Editing a nanobody against the protease Prp

The starting design is a nanobody of 123 residues, modelled against the ribosomal processing cysteine protease Prp from Eubacteriales. Every structure here is a prediction, and changes in binding are judged by computation rather than measured in a laboratory.

Target sequence: MTKITYTEGGVIFSGHADNPIVCHAISAISQMVANYVADNNWGSVLLADGYLEIRDVNEKYCGNDLFKAMSKALEDIEEEYPGNVKIEYR

Starting nanobody: QVQLQESGGGLVQAGGSLRLSCTASGRTSRLALTGWFRQAPGKEREFVATVIRDDDRTDYADSVKGRFTISRDNAKNTVYLQMNSLKPEDTAVYYCAANHYPYTKLPEDFDYWGQGTQVTVSS

The predicted pose of the binder on its target:
């Protein structure tokens, strides 16, 4: 199961989904967003095995179209594969 | 693709109570955050309260903490704002708003807005 934890300054992706389709879909979305954030210096990215954290994103970016598109896509995946994804808020 | 409809506004005496409702229709499964903003004449739209879908986490403006309570009925796709101990300074048009990202208090981040409902608190 992949756990997606929203925070005031970003989002944390941890664990692995059993379904490889879900795992690849989340990986593509999370890496796209992380790269965009890093390339634009909007915040920081921490990457480790089974762990991706986007953090310290300024509030003026942290609700913009990029993060909204990410949230929509992650919600769609959760709805389609409810046992593979858990969305949390910290 | 999402429509928000407010109801429950009106005239109330200071110290009174009022409950606003915001009913969402359309593709509501993607709404991570629903909340209320208000705008008094000549003022900017200001944050009042938000609630996160599925986790029921709430946030409030300092000016309404302890007096207002936001809540959600998922079966009806409705978010409520219970307003107690109303003051004349609470007089405003109250707007329901919804968004696809769960952490914002900035009006410009919200994609969906209702038409507003007037709340008038007389002294």
């Amino acid at each position: 199961m992949t756990k997606i934890t929203y925070t005031e300054g970003g989002v944390i992706f941890s664990g692995h989904a059993d379904n490889p389709i879900v795992c690849h879909a989340i990986s593509a979305i999370s890496q796209m967003v992380a790269n965009y954030v890093a390339d634009n210096n909007w915040g920081s990215v921490l990457l480790a095995d089974g762990y991706l954290e986007i953090r310290d994103v300024n509030e003026k970016y942290c609700g913009n179209d990029l993060f909204k598109a990410m949230s929509k896509a992650l919600e769609d995946i959760e709805e389609e594969y409810p046992g593979n994804v858990k969305i949390e808020y910290r | 693709q999402v429509q928000l409809q407010e109801s429950g506004g009106g005239l109330v005496q200071a110290g009174g109570s009022l409950r606003l409702s915001c009913t969402a229709s359309g593709r509501t499964s993607r709404l991570a955050l629903t909340g209320w903003f208000r705008q008094a004449p000549g003022k900017e739209r200001e944050f009042v309260a938000t609630v996160i879908r599925d986790d029921d986490r709430t946030d409030y403006a300092d000016s309404v903490k302890g007096r207002f309570t936001i809540s959600r009925d998922n079966a009806k796709n409705t978010v409520y704002l219970q307003m107690n101990s109303l003051k004349p300074e609470d007089t405003a048009v109250y707007y329901c708003a919804a968004n696809h990202y769960p952490y914002t208090k900035l009006p410009e981040d919200f994609d969906y807005w209702g038409q507003g409902t007037q709340v008038t608190v007389s002294s």

Numbering runs sequentially along each chain, without an antibody scheme. In CDR3, the nanobody's Tyr101, Pro102 and Tyr103 gather around target Tyr6, while His100, Asp109 and Asp111 meet target Lys68 on a helix. CDR2 leans on the strand residue Tyr89 of the target. Nanobody Arg30 and Arg53 form salt bridges with target Asp76 and Glu75. Each step edits the template, meaning the best nanobody so far.

What do Ile52→Leu, Tyr103→Trp and Leu106→Thr do together? Ile52 rests on target Tyr89, and Leu106 grazes target Glu59 and Lys60. Tyr103 lies against target Tyr6, Thr7, Glu8 and Tyr89 and hydrogen-bonds to the Arg90 backbone. The variant ranks far lower and is dropped. It has no reliable modelled placement; tryptophan may be too bulky, but no edit can be singled out.

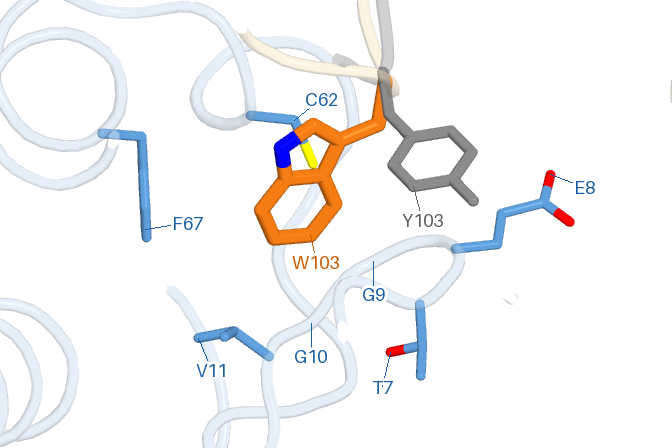
Tyr103→Trp near target Thr7, Glu8 and Phe67, with the old side chain gray, the new one orange and target residues blue. Only one of the repeated predictions is pictured each time, with dashes for its possible hydrogen bonds; the description keeps to bonds found in a majority of the models.

How does CDR2 take Arg53→Lys, Asp56→Ser and Arg57→Ile? Arg53 pairs with target Glu75, Asp56 has no steady partner, and Arg57 holds the backbone of target Arg90. The predicted effect is strongly positive, and this becomes the template. Lys53 keeps the salt bridge, Ser56 brushes target Tyr89, and Ile57 lies against Tyr89 and Arg90. Nanobody Asp54 replaces Asp55 against Tyr89, so the loop may sit better overall, though the credit cannot be divided.

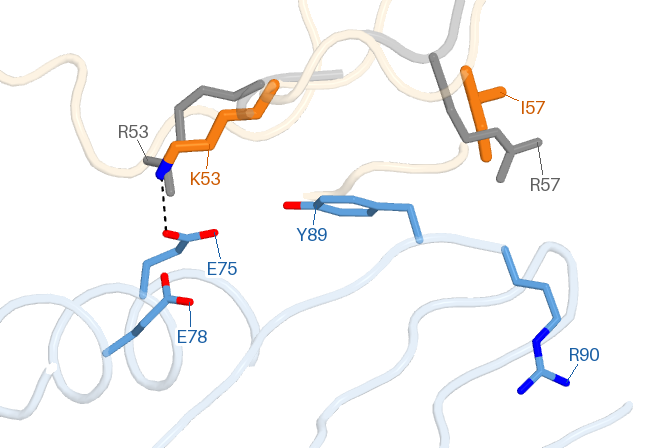
Arg57→Ile and Arg53→Lys with target Glu75, Tyr89 and Arg90.

What follows from Lys53→Tyr alone? The lysine forms the salt bridge to target Glu75. The edit is predicted to impair binding severely and is discarded. Tyrosine only skims target Tyr89, and nanobody Arg30 leaves target Lys72 and Asp76 for Glu78. A positive charge at 53 probably helps hold both loops in place.

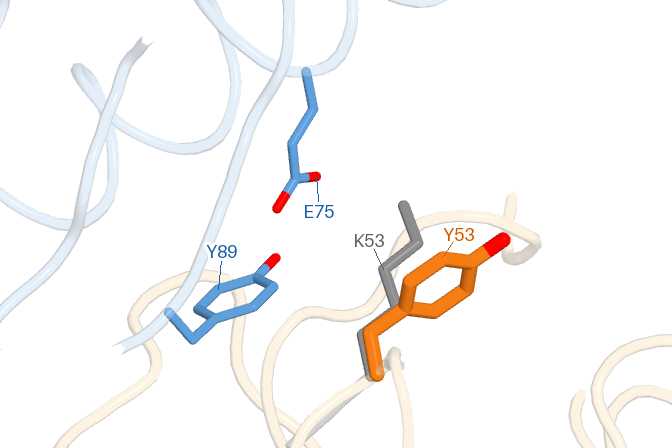
Lys53→Tyr with target Glu75 and Tyr89.

And Arg30→Ser, in CDR1? Arg30 bridges to target Asp76 but also lies near the like-charged Lys72. This design ranks lower, so arginine stays. Serine makes only faint contact with the helix, which suggests the salt bridge is worth more than the nearby repulsion costs.

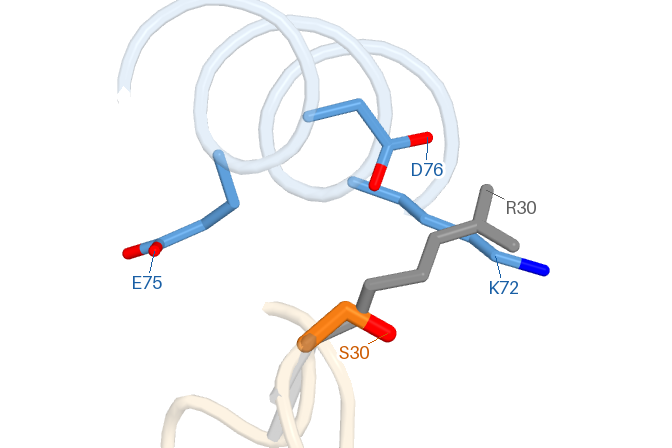
Arg30→Ser beside target Lys72, Glu75 and Asp76.

Where do Ala32→Leu, Tyr103→Phe and Leu106→Arg lead? Ala32 just reaches target Ser71, Tyr103 covers target Tyr6 through Glu8 and bonds to the Arg90 backbone, and Leu106 grazes target Glu59 and Lys60. The trio is predicted to improve binding and is carried forward. Leu32 reaches target Tyr6 and Glu75, Phe103 keeps the ring contacts without the hydrogen bond, and Arg106 bonds to the Glu59 backbone. Leucine may fill space that alanine left empty, but its share is not isolated.

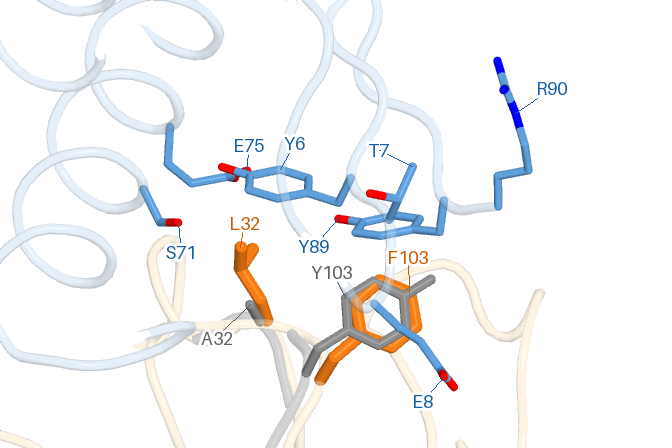
Tyr103→Phe and Ala32→Leu among target Tyr6, Glu8, Ser71 and Glu75.

How does Arg30→Ser fare on this template? The arginine still lies against target Lys72 and pairs with Asp76. Again the edit is predicted to be harmful, and it is set aside. Serine now contacts target Glu75, but a short neutral side chain apparently cannot replace the charge pair.

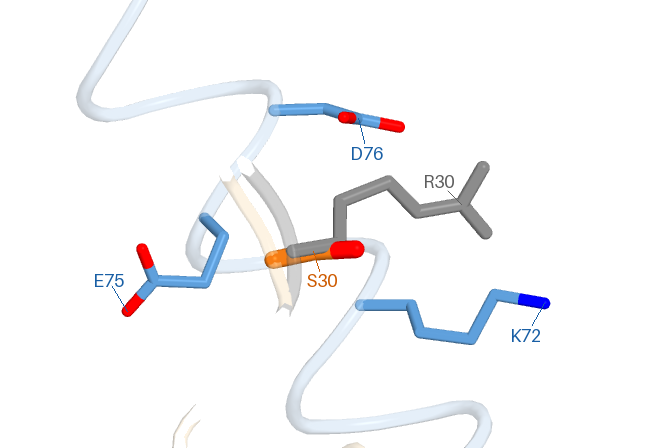
Arg30→Ser with target Lys72, Glu75 and Asp76.

What about Ile52→Val, which removes one carbon? Ile52 sits against the ring of target Tyr89. The variant ranks higher and becomes the template. Valine keeps that contact, while nanobody Arg30 is no longer close in charge to target Lys72 and Arg106 loses its backbone bond. The contacts do not clearly explain the gain; perhaps the smaller side chain lets CDR2 settle.

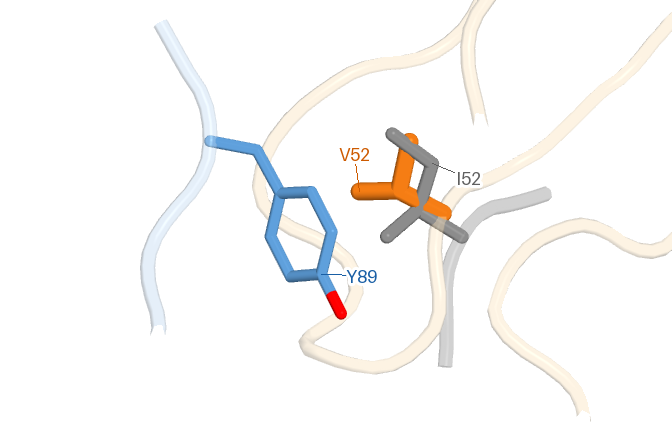
Ile52→Val against target Tyr89.

What happens with Asp54→Glu, Tyr101→Arg and Phe103→Met? Asp54 touches target Tyr89, Tyr101 nestles among target Tyr6, Cys62, Gly63 and Phe67, and Phe103 covers target Tyr6 through Glu8. The predicted effect is strongly negative, and the template stands. No dependable complex emerges. Losing both rings while putting a charge into a largely nonpolar site is a plausible cause.

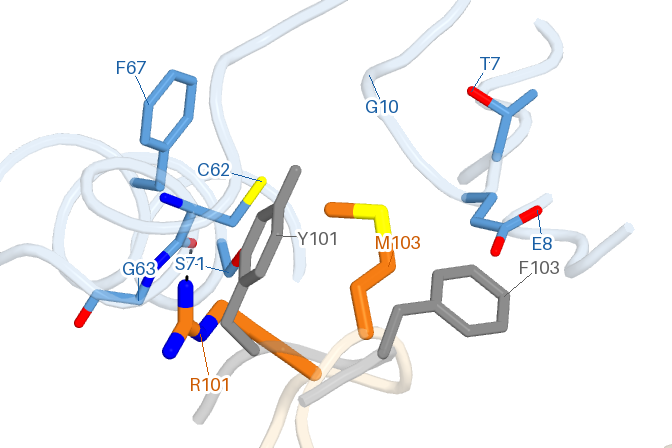
Tyr101→Arg and Phe103→Met near target Glu8, Cys62 and Phe67.

How do Leu33→Glu and Ile57→Arg play out? Leu33 has no steady target contact, and Ile57 lies against target Tyr89 and Arg90. The pair is predicted to be helpful and is kept. The restored arginine forms a salt bridge with target Glu8 and bonds to the Arg90 backbone, while nanobody Tyr101 gains target Ser71. Glu33 stays clear of the target, making arginine the likelier contributor, although an indirect effect of Glu33 is possible.

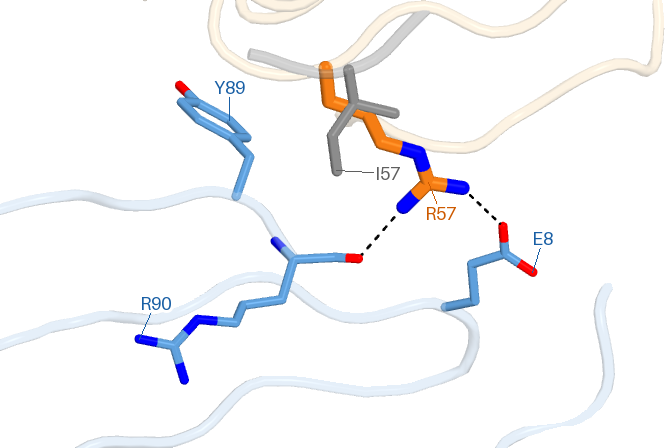
Ile57→Arg with target Glu8, Tyr89 and Arg90.

What comes of Arg27→Lys, Tyr101→Met and Arg106→Ser? Arg27 pairs with target Asp76, Tyr101 fills the site by target Tyr6 and Phe67, and Arg106 rests against target Glu59 and Lys60. The edits are predicted to be harmless but bring no gain, so they are not adopted. Lys27 and Ser106 lose their contacts, while Met101 still meets target Tyr6, Gly63 and Phe67 and adds Lys68. A long nonpolar side chain seems able to stand in for the ring, and the two arginines look dispensable in this combination.

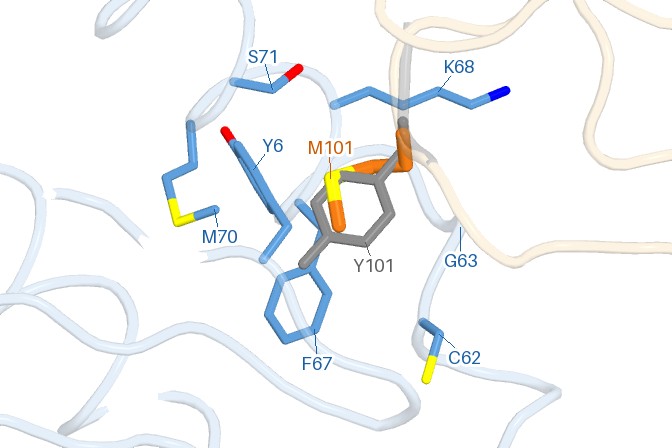
Tyr101→Met among target Tyr6, Gly63, Phe67 and Lys68.

What is the effect of Arg30→Ser, Arg57→Val and Arg106→Tyr? The three arginines meet target Asp76, Glu8 and Glu59 respectively, the first two through salt bridges. The combination is predicted to impair binding and is left behind. Val57 touches target Tyr89 and Tyr106 hydrogen-bonds to Glu59, but both salt bridges vanish. Since Arg30→Ser ranks lower by itself on earlier templates, it could account for the decline.

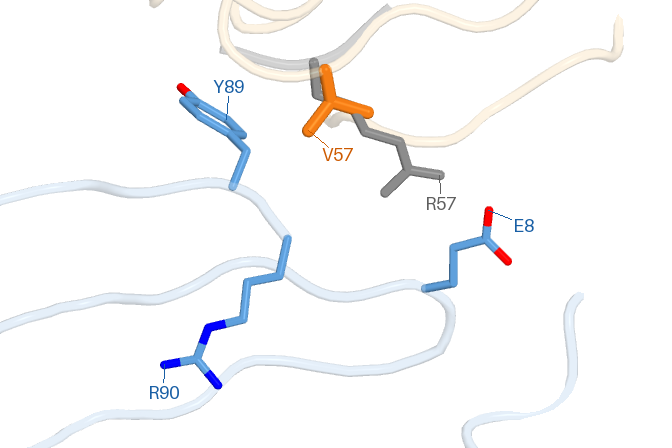
Arg57→Val with target Glu8, Tyr89 and Arg90.

What does Ser29→His change? This CDR1 serine makes glancing contact with target Glu75 and Glu79. The design ranks about level, and the template is retained. Histidine hydrogen-bonds to target Asp76 and Glu79, but such bonds at the edge of an interface may merely replace bonds to water.

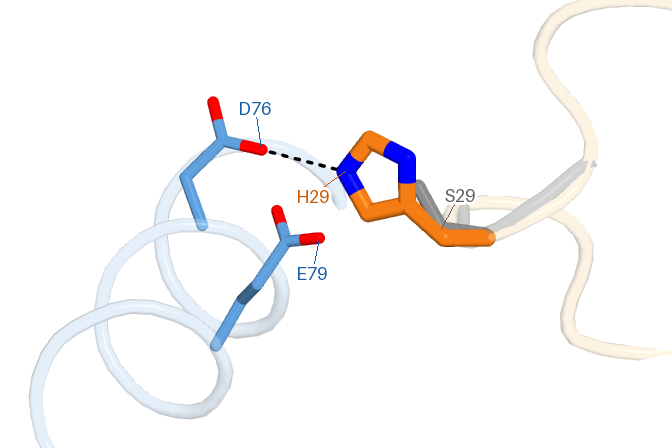
Ser29→His beside target Asp76 and Glu79.

How about Ser29→Ala with Phe103→Tyr? Ser29 skims the target helix, and Phe103 lies against target Tyr6, Thr7, Glu8 and Tyr89. The predicted effect is neutral, and neither edit is kept. Ala29 grazes target Glu75. Tyr103 regains the bond to the target's Arg90 backbone, but nanobody Arg57 loses its bridge to Glu8. These may cancel, and either ring appears acceptable.

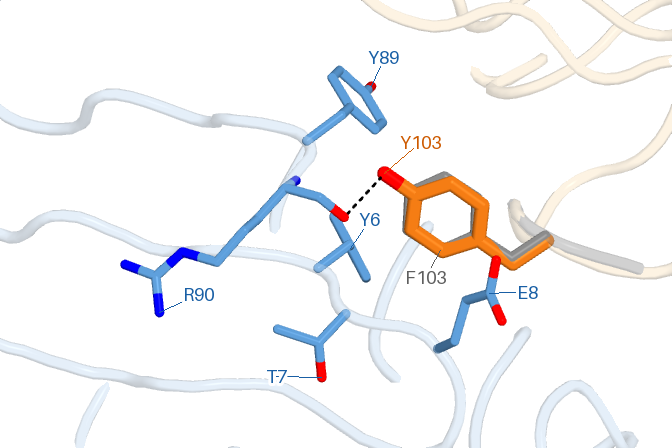
Phe103→Tyr among target Tyr6, Glu8, Tyr89 and Arg90.

Where do Lys53→Asn, Thr104→Ser and Asp109→Gly leave the design? Lys53 pairs with target Glu75, Thr104 brushes target Cys62, and Asp109 shares a backbone hydrogen bond with target Lys68. The variant ranks much lower and is rejected. Ser104 settles against Cys62, but Asn53 has no steady partner and Gly109 loses the bond. The missing charge at 53 is a likely cause, as with tyrosine there, though glycine could also loosen CDR3.

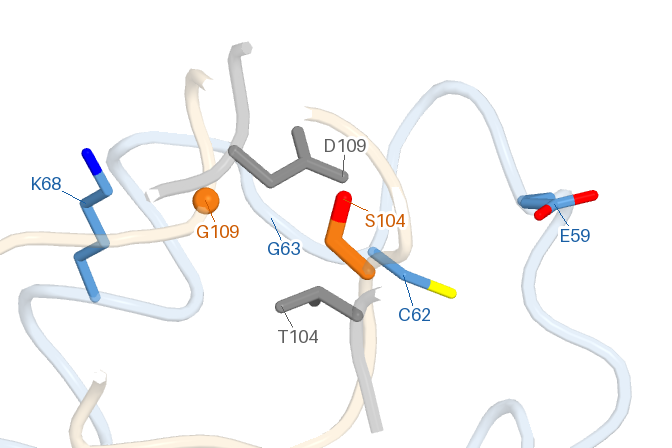
Asp109→Gly and Thr104→Ser near target Cys62, Gly63 and Lys68.

What results from Ser29→Thr, Val52→Trp and Ser56→Gly? Val52 rests on target Tyr89, Ser56 grazes it, and Ser29 lightly meets target Glu75 and Glu79. These edits are predicted to be very harmful and go no further. The nanobody cannot be placed with confidence. Tryptophan is the main suspect, since it may crowd a spot where valine outranks even isoleucine.

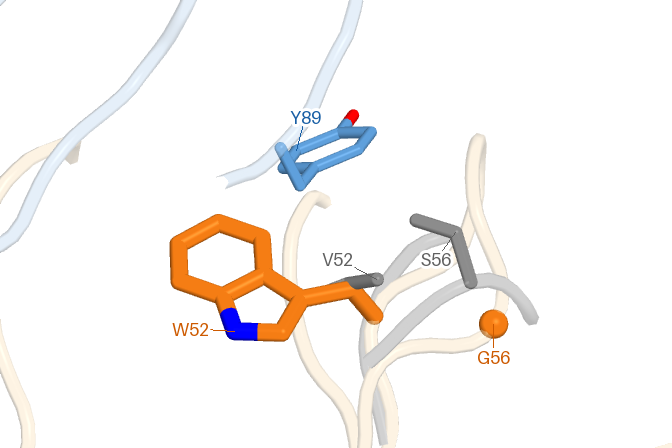
Val52→Trp and Ser56→Gly near target Tyr89, with the variant laid onto the earlier design's pose.

How does CDR3 respond to Asn99→Lys and Asp111→Met? Both original residues engage target Lys68, Asn99 by a hydrogen bond and Asp111 by a salt bridge. The pair is predicted to impair binding sharply, so the template holds. No trustworthy arrangement is found. Removing the negative partner of Lys68 while adding a positive neighbour probably makes the region repulsive.

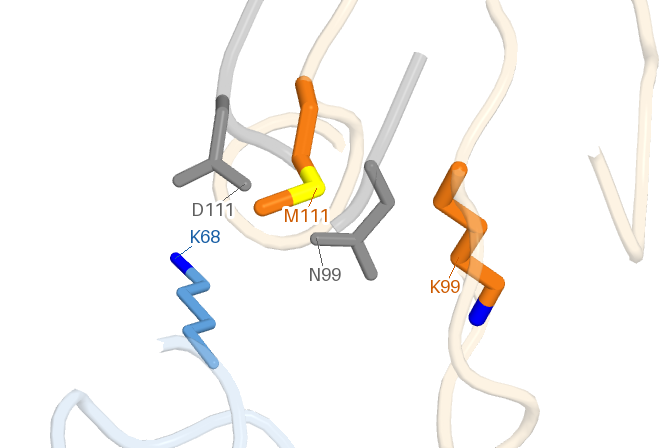
Asp111→Met and Asn99→Lys around target Lys68.

What if Leu32→Phe, Tyr101→Pro and Asp111→Tyr come together? Leu32 touches target Tyr6 and Glu75, Tyr101 occupies the site by target Phe67, and Asp111 pairs with target Lys68. The design ranks far lower and is not retained. Its position on the target is uncertain. Proline could distort CDR3, the salt bridge is forfeited, and phenylalanine may be too large; any of these could be responsible.

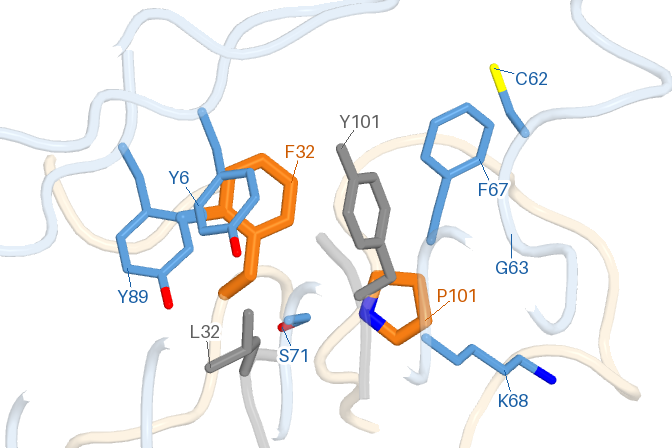
Tyr101→Pro and Leu32→Phe near target Tyr6, Phe67 and Ser71.

What do Arg57→Asp and Tyr101→His bring? Arg57 engages target Glu8 and the Arg90 backbone, while Tyr101 contacts target Tyr6, Cys62, Gly63, Phe67 and Ser71. The predicted effect is heavily negative, and both are discarded. Without a credible modelled complex the cause is unclear, but aspartate may repel Glu8, and histidine may be too small and polar for its site.

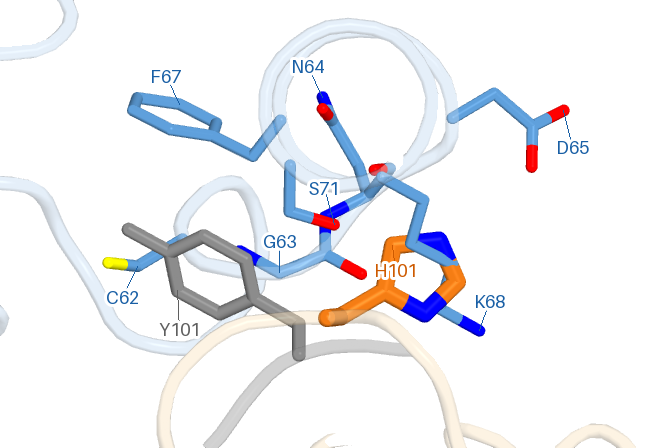
Tyr101→His near target Cys62, Phe67 and Ser71, with the variant laid onto the earlier design's pose.

And Arg57→Asn with Tyr101→Val and Pro102→Thr? Arg57 bridges to target Glu8, Tyr101 lies by target Phe67, and Pro102 touches target Tyr6 and Tyr89. The set is predicted to be highly harmful, leaving the template unchanged. Again the placement is unreliable. Valine may be too short, threonine may let the loop flex, and asparagine cannot supply the salt bridge.

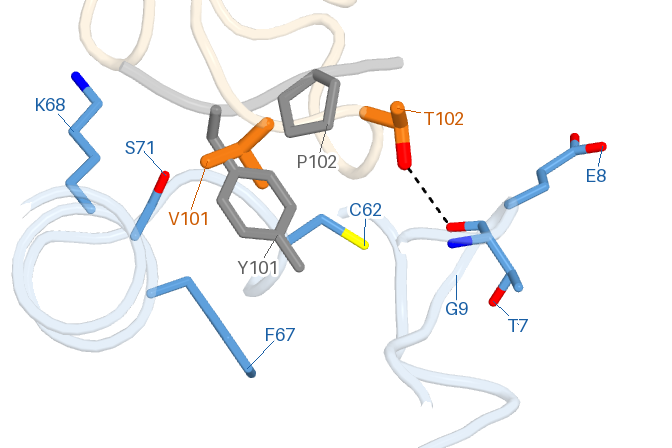
Tyr101→Val and Pro102→Thr near target Thr7, Cys62 and Phe67.

The best design overall comes from the step that pairs Leu33→Glu with Ile57→Arg. It ranks far higher than the start, with a confidently predicted interface. It carries Ala32→Leu, Leu33→Glu, Ile52→Val, Arg53→Lys, Asp56→Ser, Tyr103→Phe and Leu106→Arg, with position 57 back to arginine.

Final nanobody: QVQLQESGGGLVQAGGSLRLSCTASGRTSRLLETGWFRQAPGKEREFVATVVKDDSRTDYADSVKGRFTISRDNAKNTVYLQMNSLKPEDTAVYYCAANHYPFTKRPEDFDYWGQGTQVTVSS

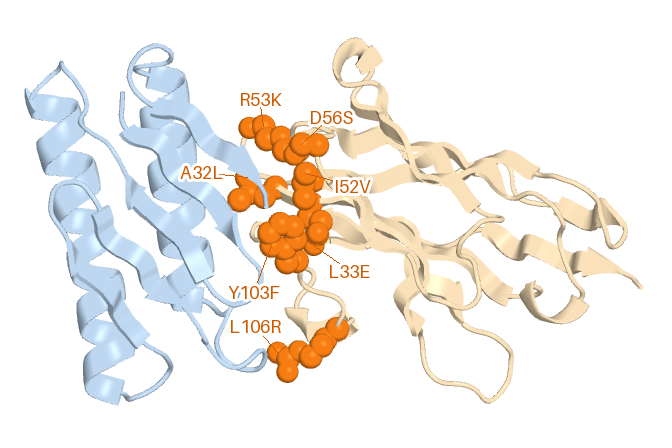
The final complex, with the target pale blue, the nanobody pale orange and side chains that differ from the start as orange spheres.

For this target, the predictions favor a nonpolar centre surrounded by matched charges. Around target Tyr6, Phe67 and Tyr89, that means tyrosine or possibly methionine at nanobody position 101, proline at 102, phenylalanine or tyrosine at 103, leucine at 32 and a compact valine at 52. The clearest preferences are for Arg30 facing target Asp76 and a positive residue at 53 facing target Glu75. With support only from combined edits, the predictions also favor Arg57 near target Glu8, and Asn99 and Asp111 around target Lys68, while positions 27, 29 and 106 appear more forgiving. They argue against removing the charges at 30, 53 or 111 and, more tentatively, against tryptophan at 52 or 103, an acid at 57, and short or charged side chains at 101.